Mutations in a nanobody designed against S-adenosylmethionine decarboxylase

The nanobody covers a helix and a neighbouring strand on S-adenosylmethionine decarboxylase proenzyme from Pseudomonadota, a surface that mixes hydrophobic and charged side chains. All structures here are predicted, and every outcome is computed from them rather than measured.

Target sequence: MNAPALPCPAVLGHHLLADLQGVASDLLADAALVERVLYQAAQAAGATVVDARFRHFGPGLGVTGVLLLKESHISIHTWPEYGFAAVDVFMCGAARPELAVEVMRAAFVPRTLTLRDQARGPAPG

Starting nanobody: EVQLAESGGGLVEPGGSLRLSCAASGRLSDFKSVGWGRQAPGKQRELVATIFSDGILFYVDSVKGRFTISRDNAKNTVYLQMNSLKPEDTAVYYCNALEDESEGYYVVSWGQGTQVTVSS

Predicted complex (target, then binder):
Amino acid sequence: MNAPALPCPAVLGHHLLADLQGVASDLLADAALVERVLYQAAQAAGATVVDARFRHFGPGLGVTGVLLLKESHISIHTWPEYGFAAVDVFMCGAARPELAVEVMRAAFVPRTLTLRDQARGPAPG
Amino acid sequence: EVQLAESGGGLVEPGGSLRLSCAASGRLSDFKSVGWGRQAPGKQRELVATIFSDGILFYVDSVKGRFTISRDNAKNTVYLQMNSLKPEDTAVYYCNALEDESEGYYVVSWGQGTQVTVSS
């Protein structure tokens, strides 16, 4: 029996929302590449893949996908017609979601990147 | 709004070393990350190395073990120590920063670049 209770953690995980702009359309329409890059991103972040779902909407069209992780998830949706990819990386524990974003940045070579970092956890009480 | 100024480029023989510097107009501690990219003639700009505000490092595979990124917060300067240079490292090297734009949004900014040429 543990006498002291653990304090309520303020942050359980970080949710990174990354918008990649100015990406070559052929990279964003390549479903095999998109899937491979997400697996590499999870590995670099120190995350463990549990399951994955990817859908390609046709030749020259976008890809939507999600990796389920022990540490939460990574998702992506690509718009080759706009040179744009919307990425979200949610990770907890010792995983480093910023490294996942950096792997995707290195692979997709966007002209610009914007990032939102949202801490997630229960309100202190 | 941040200005990034690179220096330290030059001509070097294969196997040689160079140290690049990037002076920032703002405080390095205010950036989520700072790093380096490069663009060889006829190629797209590629990421090289990144250091995050908490000290975590990222390197692309082609430079691991040869390049070292570091920072000096007191001087607002980021460095790239490049050792064992190869002809394929020839490129314009650009400093970049992921800076706070507003309320948890970060935007990447790039410097104007410094030329590194590796040839015998």
């Amino acid at each position: 029996m543990n006498a002291p209770a653990l304090p309520c953690p303020a942050v359980l995980g970080h949710h990174l929302l990354a918008d990649l702009q100015g990406v070559a359309s052929d990279l964003l329409a390549d479903a095999a590449l998109v899937e491979r890059v997400l697996y590499q991103a999870a590995q670099a972040a120190g995350a463990t893949v549990v399951d994955a779902r990817f859908r390609h909407f046709g030749p020259g069209l976008g890809v939507t996908g999600v990796l389920l992780l022990k540490e939460s998830h990574i998702s992506i949706h690509t718009w080759p017609e706009y040179g744009f990819a919307a990425v979200d990386v949610f990770m907890c524990g010792a995983a480093r979601p910023e490294l996942a974003v950096e792997v995707m940045r290195a692979a997709f070579v966007p002209r610009t990147l914007t990032l939102r970092d949202q801490a997630r956890g229960p309100a202190p009480g | 709004e941040v200005q990034l100024a690179e220096s330290g480029g030059g001509l070097v023989e294969p196997g040689g070393s160079l140290r690049l510097s990037c002076a920032a107009s703002g405080r390095l501690s205010d950036f989520k990350s700072v790093g380096w990219g490069r663009q060889a003639p006829g190629k797209q700009r590629e990421l090289v190395a990144t250091i995050f505000s908490d000290g975590i490092l990222f390197y692309v595979d082609s430079v691991k073990g040869r390049f070292t990124i570091s920072r000096d917060n007191a001087k607002n300067t980021v460095y790239l120590q490049m050792n064992s240079l190869k002809p394929e490292d020839t490129a314009v090297y650009y400093c970049n920063a992921l800076e706070d734009e507003s309320e948890g949004y970060y935007v990447v900014s790039w410097g104007q670049g410094t030329q590194v040429t590796v040839s015998s």

Numbering runs sequentially along each chain and follows no antibody scheme. Initially, binder CDR2 residues T50, F52, I56 and F58 cover the target helix between E98 and A106, while CDR3 pairs through its backbone with the target strand from L113 to D117. Each mutant is built on the best design so far and compared with it, and all mutations are in the binder.

The K32L/F58Y/G104D mutant scores far below the starting design. Leucine cannot keep the salt bridge from binder K32 to target D117, and the new tyrosine loses the packing of F58 against target L99 and A106. The pose shifts and the strand pairing slips, with binder position 104 bonding to target L115 instead of D117.

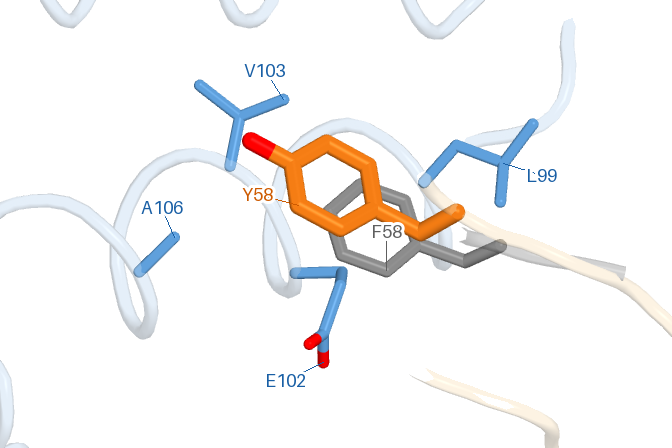
F58Y is shown beside target L99, E102, V103 and A106, with the old side chain gray, the new one orange and target residues blue. Throughout, dashed lines are the polar contacts of just the one model drawn; only those that persist from model to model count as bonds in the text.

With D54I/G104D/Y106F, the modelled interface deteriorates sharply. No reliable pose emerges, so explanations are tentative. Isoleucine cannot form the salt bridge that binder D54 makes with target R96, and an aspartate at binder position 104 may repel target D117.

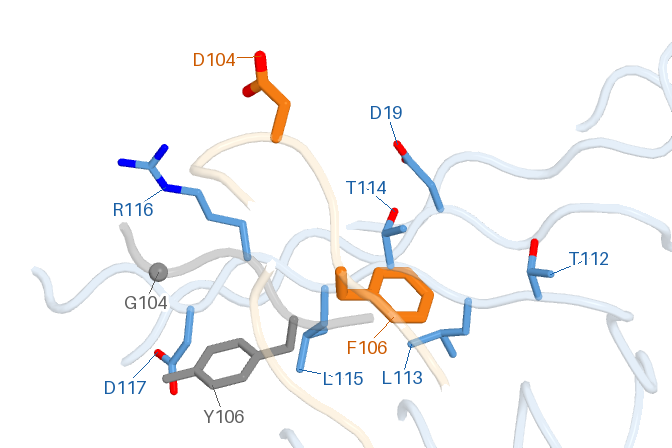
Y106F and G104D are overlaid on the earlier pose along target T112 to D117.

K32R/I56S/Y105E scores below the starting design. Binder R32 still touches target L115 but, despite its charge, loses the bridge to D117. Binder S56 trades packing against target R96 and L99 for a hydrogen bond to R96, and binder position 105 moves from target R116 to T114. Hydrogen bonds to target E102 and L113 also disappear.

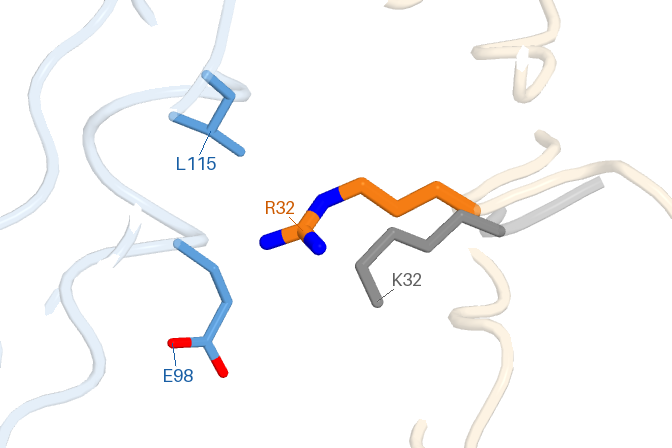
K32R appears near target E98 and L115, with the old binder overlaid on the new pose.

The K32Y/I56S mutant also scores below the starting design. In a shifted pose, binder Y32 only grazes target E98, E102 and L115, and binder S56 hardly reaches target R96. New hydrogen bonds from binder Q44 to target R36 and Q40 apparently do not make up for the lost salt bridge and isoleucine packing.

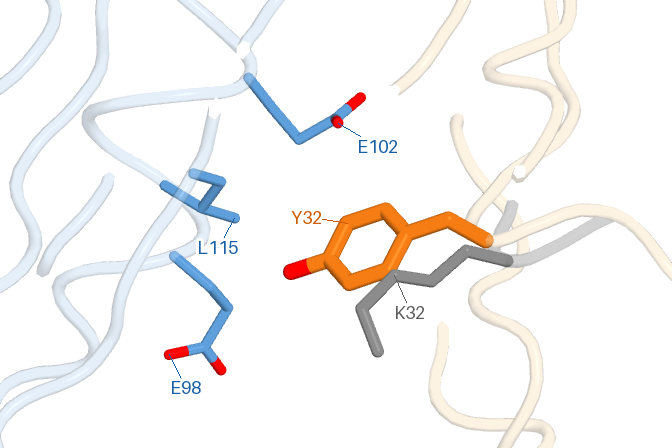
K32Y is drawn with target E98, E102 and L115, the old binder superimposed on the new pose.

D54N/F58N/Y105W causes a large deterioration in the modelled interface, and the binder cannot be placed with confidence. Plausible costs are the loss of the charge facing target R96 and of the ring covering the helix, although the bulkier tryptophan may contribute too.

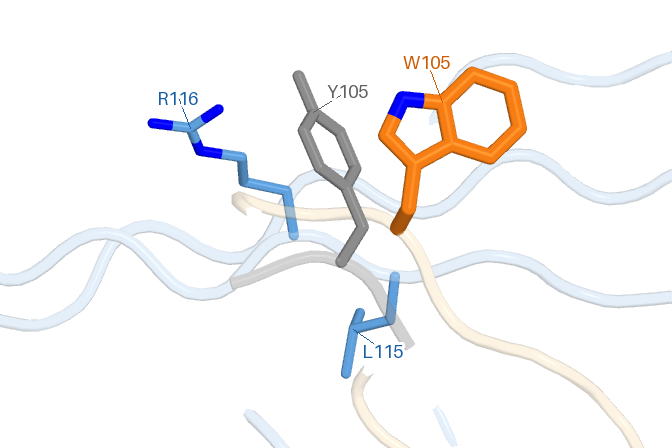
Y105W is placed on the earlier pose beside target L115 and R116.

For T50S/F52Y, the modelled interface deteriorates. Binder T50 both packs against and hydrogen-bonds to target E102, whereas serine merely brushes it. The ring at binder position 52 keeps target E102 but exchanges E98 for L99. The pose shifts and binder K32 loses its strand contacts, showing how far the effects of conservative changes can spread.

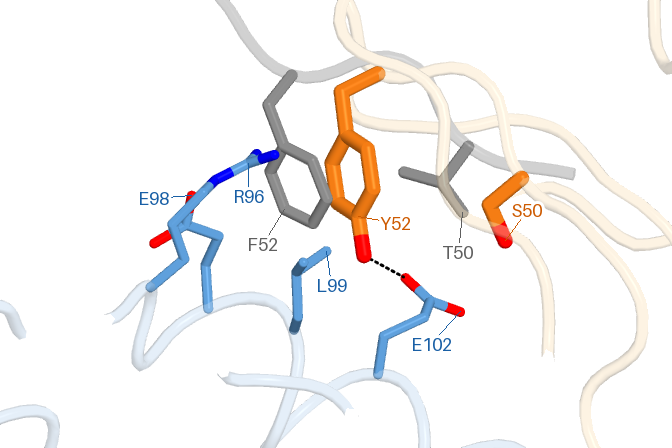
F52Y and T50S are shown with target R96, E98, L99 and E102.

F58L/L98R scores far below the starting design and yields no dependable pose. Leucine may cover less of the helix than phenylalanine does, while arginine puts a charge where binder L98 rests against the hydrophobic target L115.

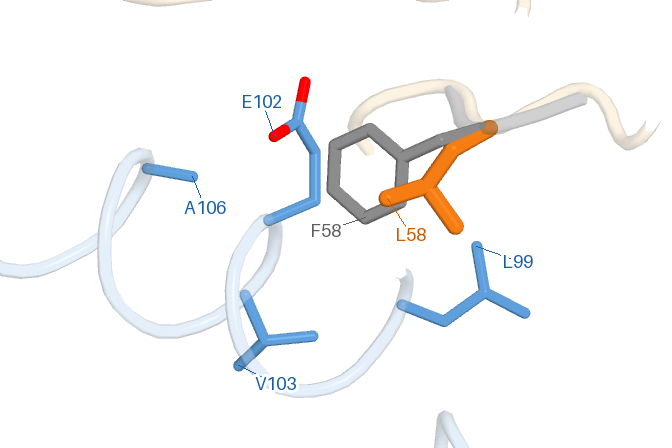
F58L is overlaid on the earlier pose against target L99, E102, V103 and A106.

With N96Q/V108E, the modelled interface improves, and both mutations are carried forward. Binder N96 had hydrogen-bonded to target R105, which glutamine scarcely contacts, but binder E108 now forms a salt bridge with that arginine. The glutamate also packs against target L113 and hydrogen-bonds to its backbone, replacing the valine's backbone-to-backbone bond. Charge pairing is a likely benefit, though neither mutation is tested alone.

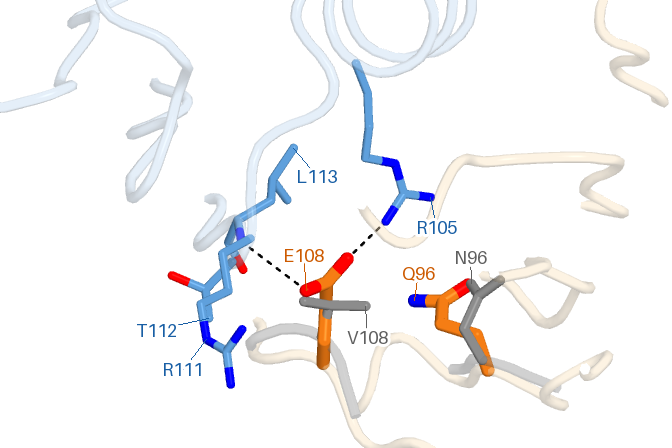
V108E and N96Q appear with target R105, R111, T112 and L113.

F52N/S102L/G104R scores far below the best design so far, and its placement is uncertain. It removes the ring lying against target E98 and E102 and puts arginine in place of a strand-pairing glycine, possibly too near target R116. Binder S102 has no stable contact to lose.

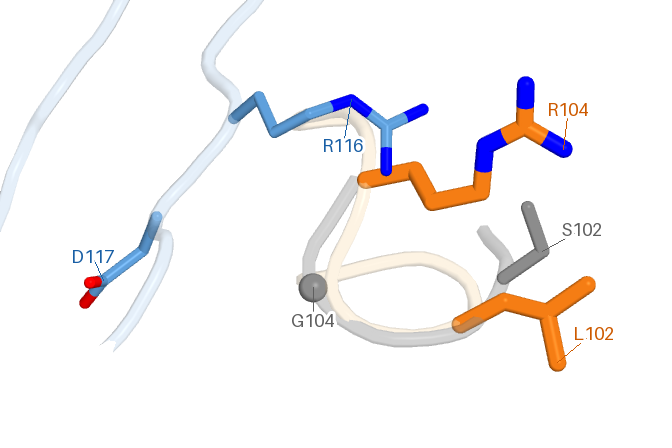
G104R and S102L are set on the earlier pose near target R116 and D117.

The modelled interface deteriorates greatly with L98Y/Y106M, leaving no trustworthy pose. Binder L98 only skims target L113 and L115, yet a tyrosine may not fit there. Methionine may also reproduce poorly the packing of binder Y106 against target L115.

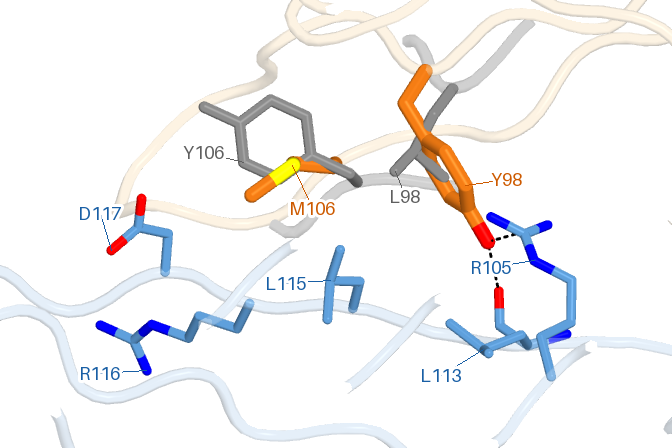
Y106M and L98Y are drawn with target R105, L113, L115, R116 and D117.

T50L/L98V likewise scores far below the best design so far. Without a reliable pose the cause is unclear, but leucine lacks the hydroxyl that binder T50 offers target E102, and valine shortens a side chain facing the target strand.

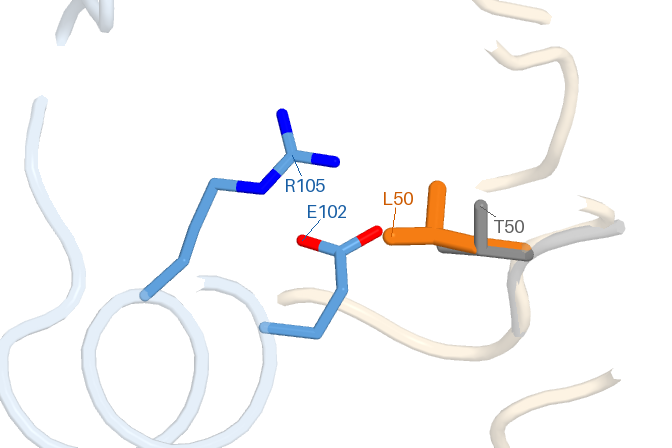
T50L is superimposed on the earlier pose beside target E102 and R105.

In F52M/L98V/Y105V, the modelled interface deteriorates severely and no pose is well defined. Two aromatic rings go at once: binder F52, which meets target E98 and E102, and binder Y105, which meets target T114 and R116. Packing plausibly suffers on both helix and strand.

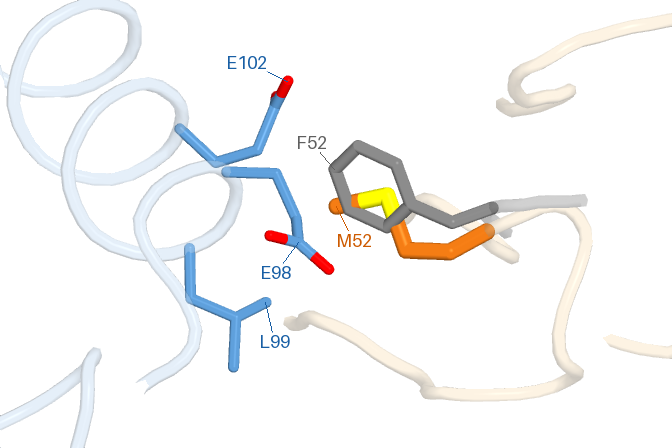
F52M is shown with target E98, L99 and E102.

K32Y/Q96S/E103D scores above the best design so far, and all three mutations are kept. Binder Y32 replaces the salt bridge to target D117 with a hydrogen bond and packs against target E98, L115 and D117. Binder D103 gains a backbone hydrogen bond to target R116, binder S96 makes no lasting contact, and binder L98 settles against target L113. K32Y made only faint contacts in the earlier K32Y/I56S mutant, so its value seems to depend on the surrounding sequence, perhaps on binder I56 holding the pose.

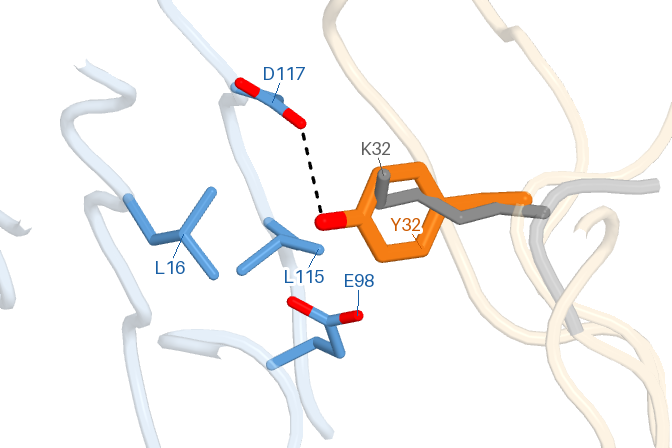
K32Y appears among target L16, E98, L115 and D117.

G104N/E108D scores about level with the best design so far and is not retained. Binder N104 keeps the backbone bond to target D117, so glycine is not essential there. The shorter binder D108 still bridges to target R105, and added contacts along target T112 to T114 bring no clear gain.

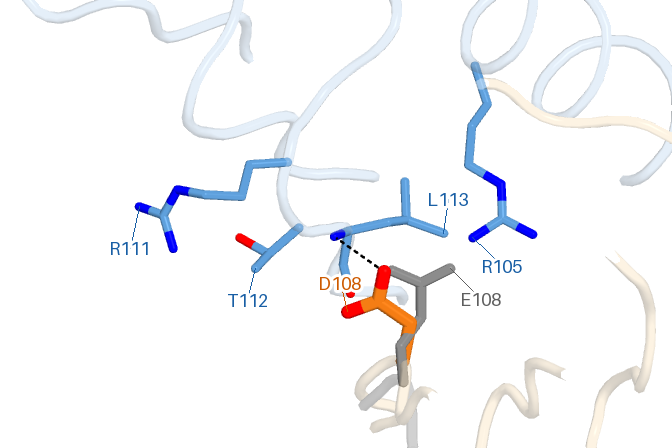
E108D is drawn beside target R105, R111, T112 and L113.

S102H/D103G leaves the modelled interface essentially unchanged in score and is not carried forward. Neither new residue contacts the target steadily, which suggests that the lost backbone bond from binder D103 to target R116 matters little.

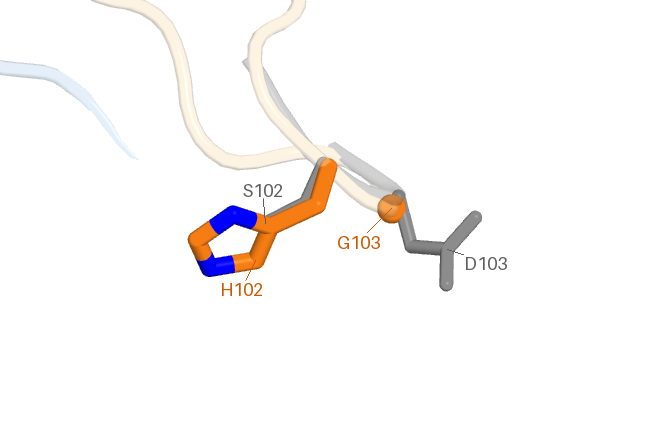
D103G and S102H are shown with no target residue near enough to draw.

The best design overall carries K32Y/N96S/E103D/V108E relative to the starting nanobody, scores above it, and has a confidently predicted interface.

Final sequence: EVQLAESGGGLVEPGGSLRLSCAASGRLSDFYSVGWGRQAPGKQRELVATIFSDGILFYVDSVKGRFTISRDNAKNTVYLQMNSLKPEDTAVYYCSALEDESDGYYVESWGQGTQVTVSS

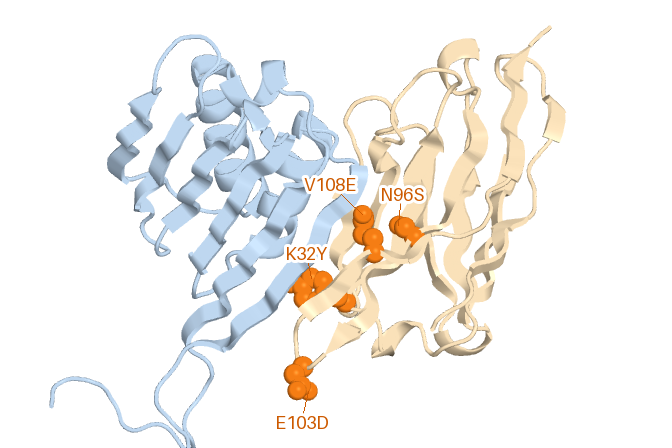
The whole final complex is shown with the target pale blue, the binder pale orange and side chains that differ from the start as orange spheres.

The predictions favor a binder that holds the helix and strand together. On the helix side, they favor binder F52 and F58 as aromatic cover, I56 as hydrophobic packing against target L99, T50 as a hydrogen-bond partner for target E102, and D54 opposite target R96. Along the strand, they favor backbone pairing through binder positions 104 and 106, tyrosines at 105 and 106, leucine at 98, and an acidic residue at 108 that reaches target R105. Binder position 32 does best when it engages target D117, through lysine or, in a suitable background, tyrosine. Binder positions 102 and 103 appear tolerant. Because the mutations come in groups, these preferences are inferences, but the predictions argue against removing the interface rings, shrinking binder I56, neutralizing binder D54 or shifting the strand pairing.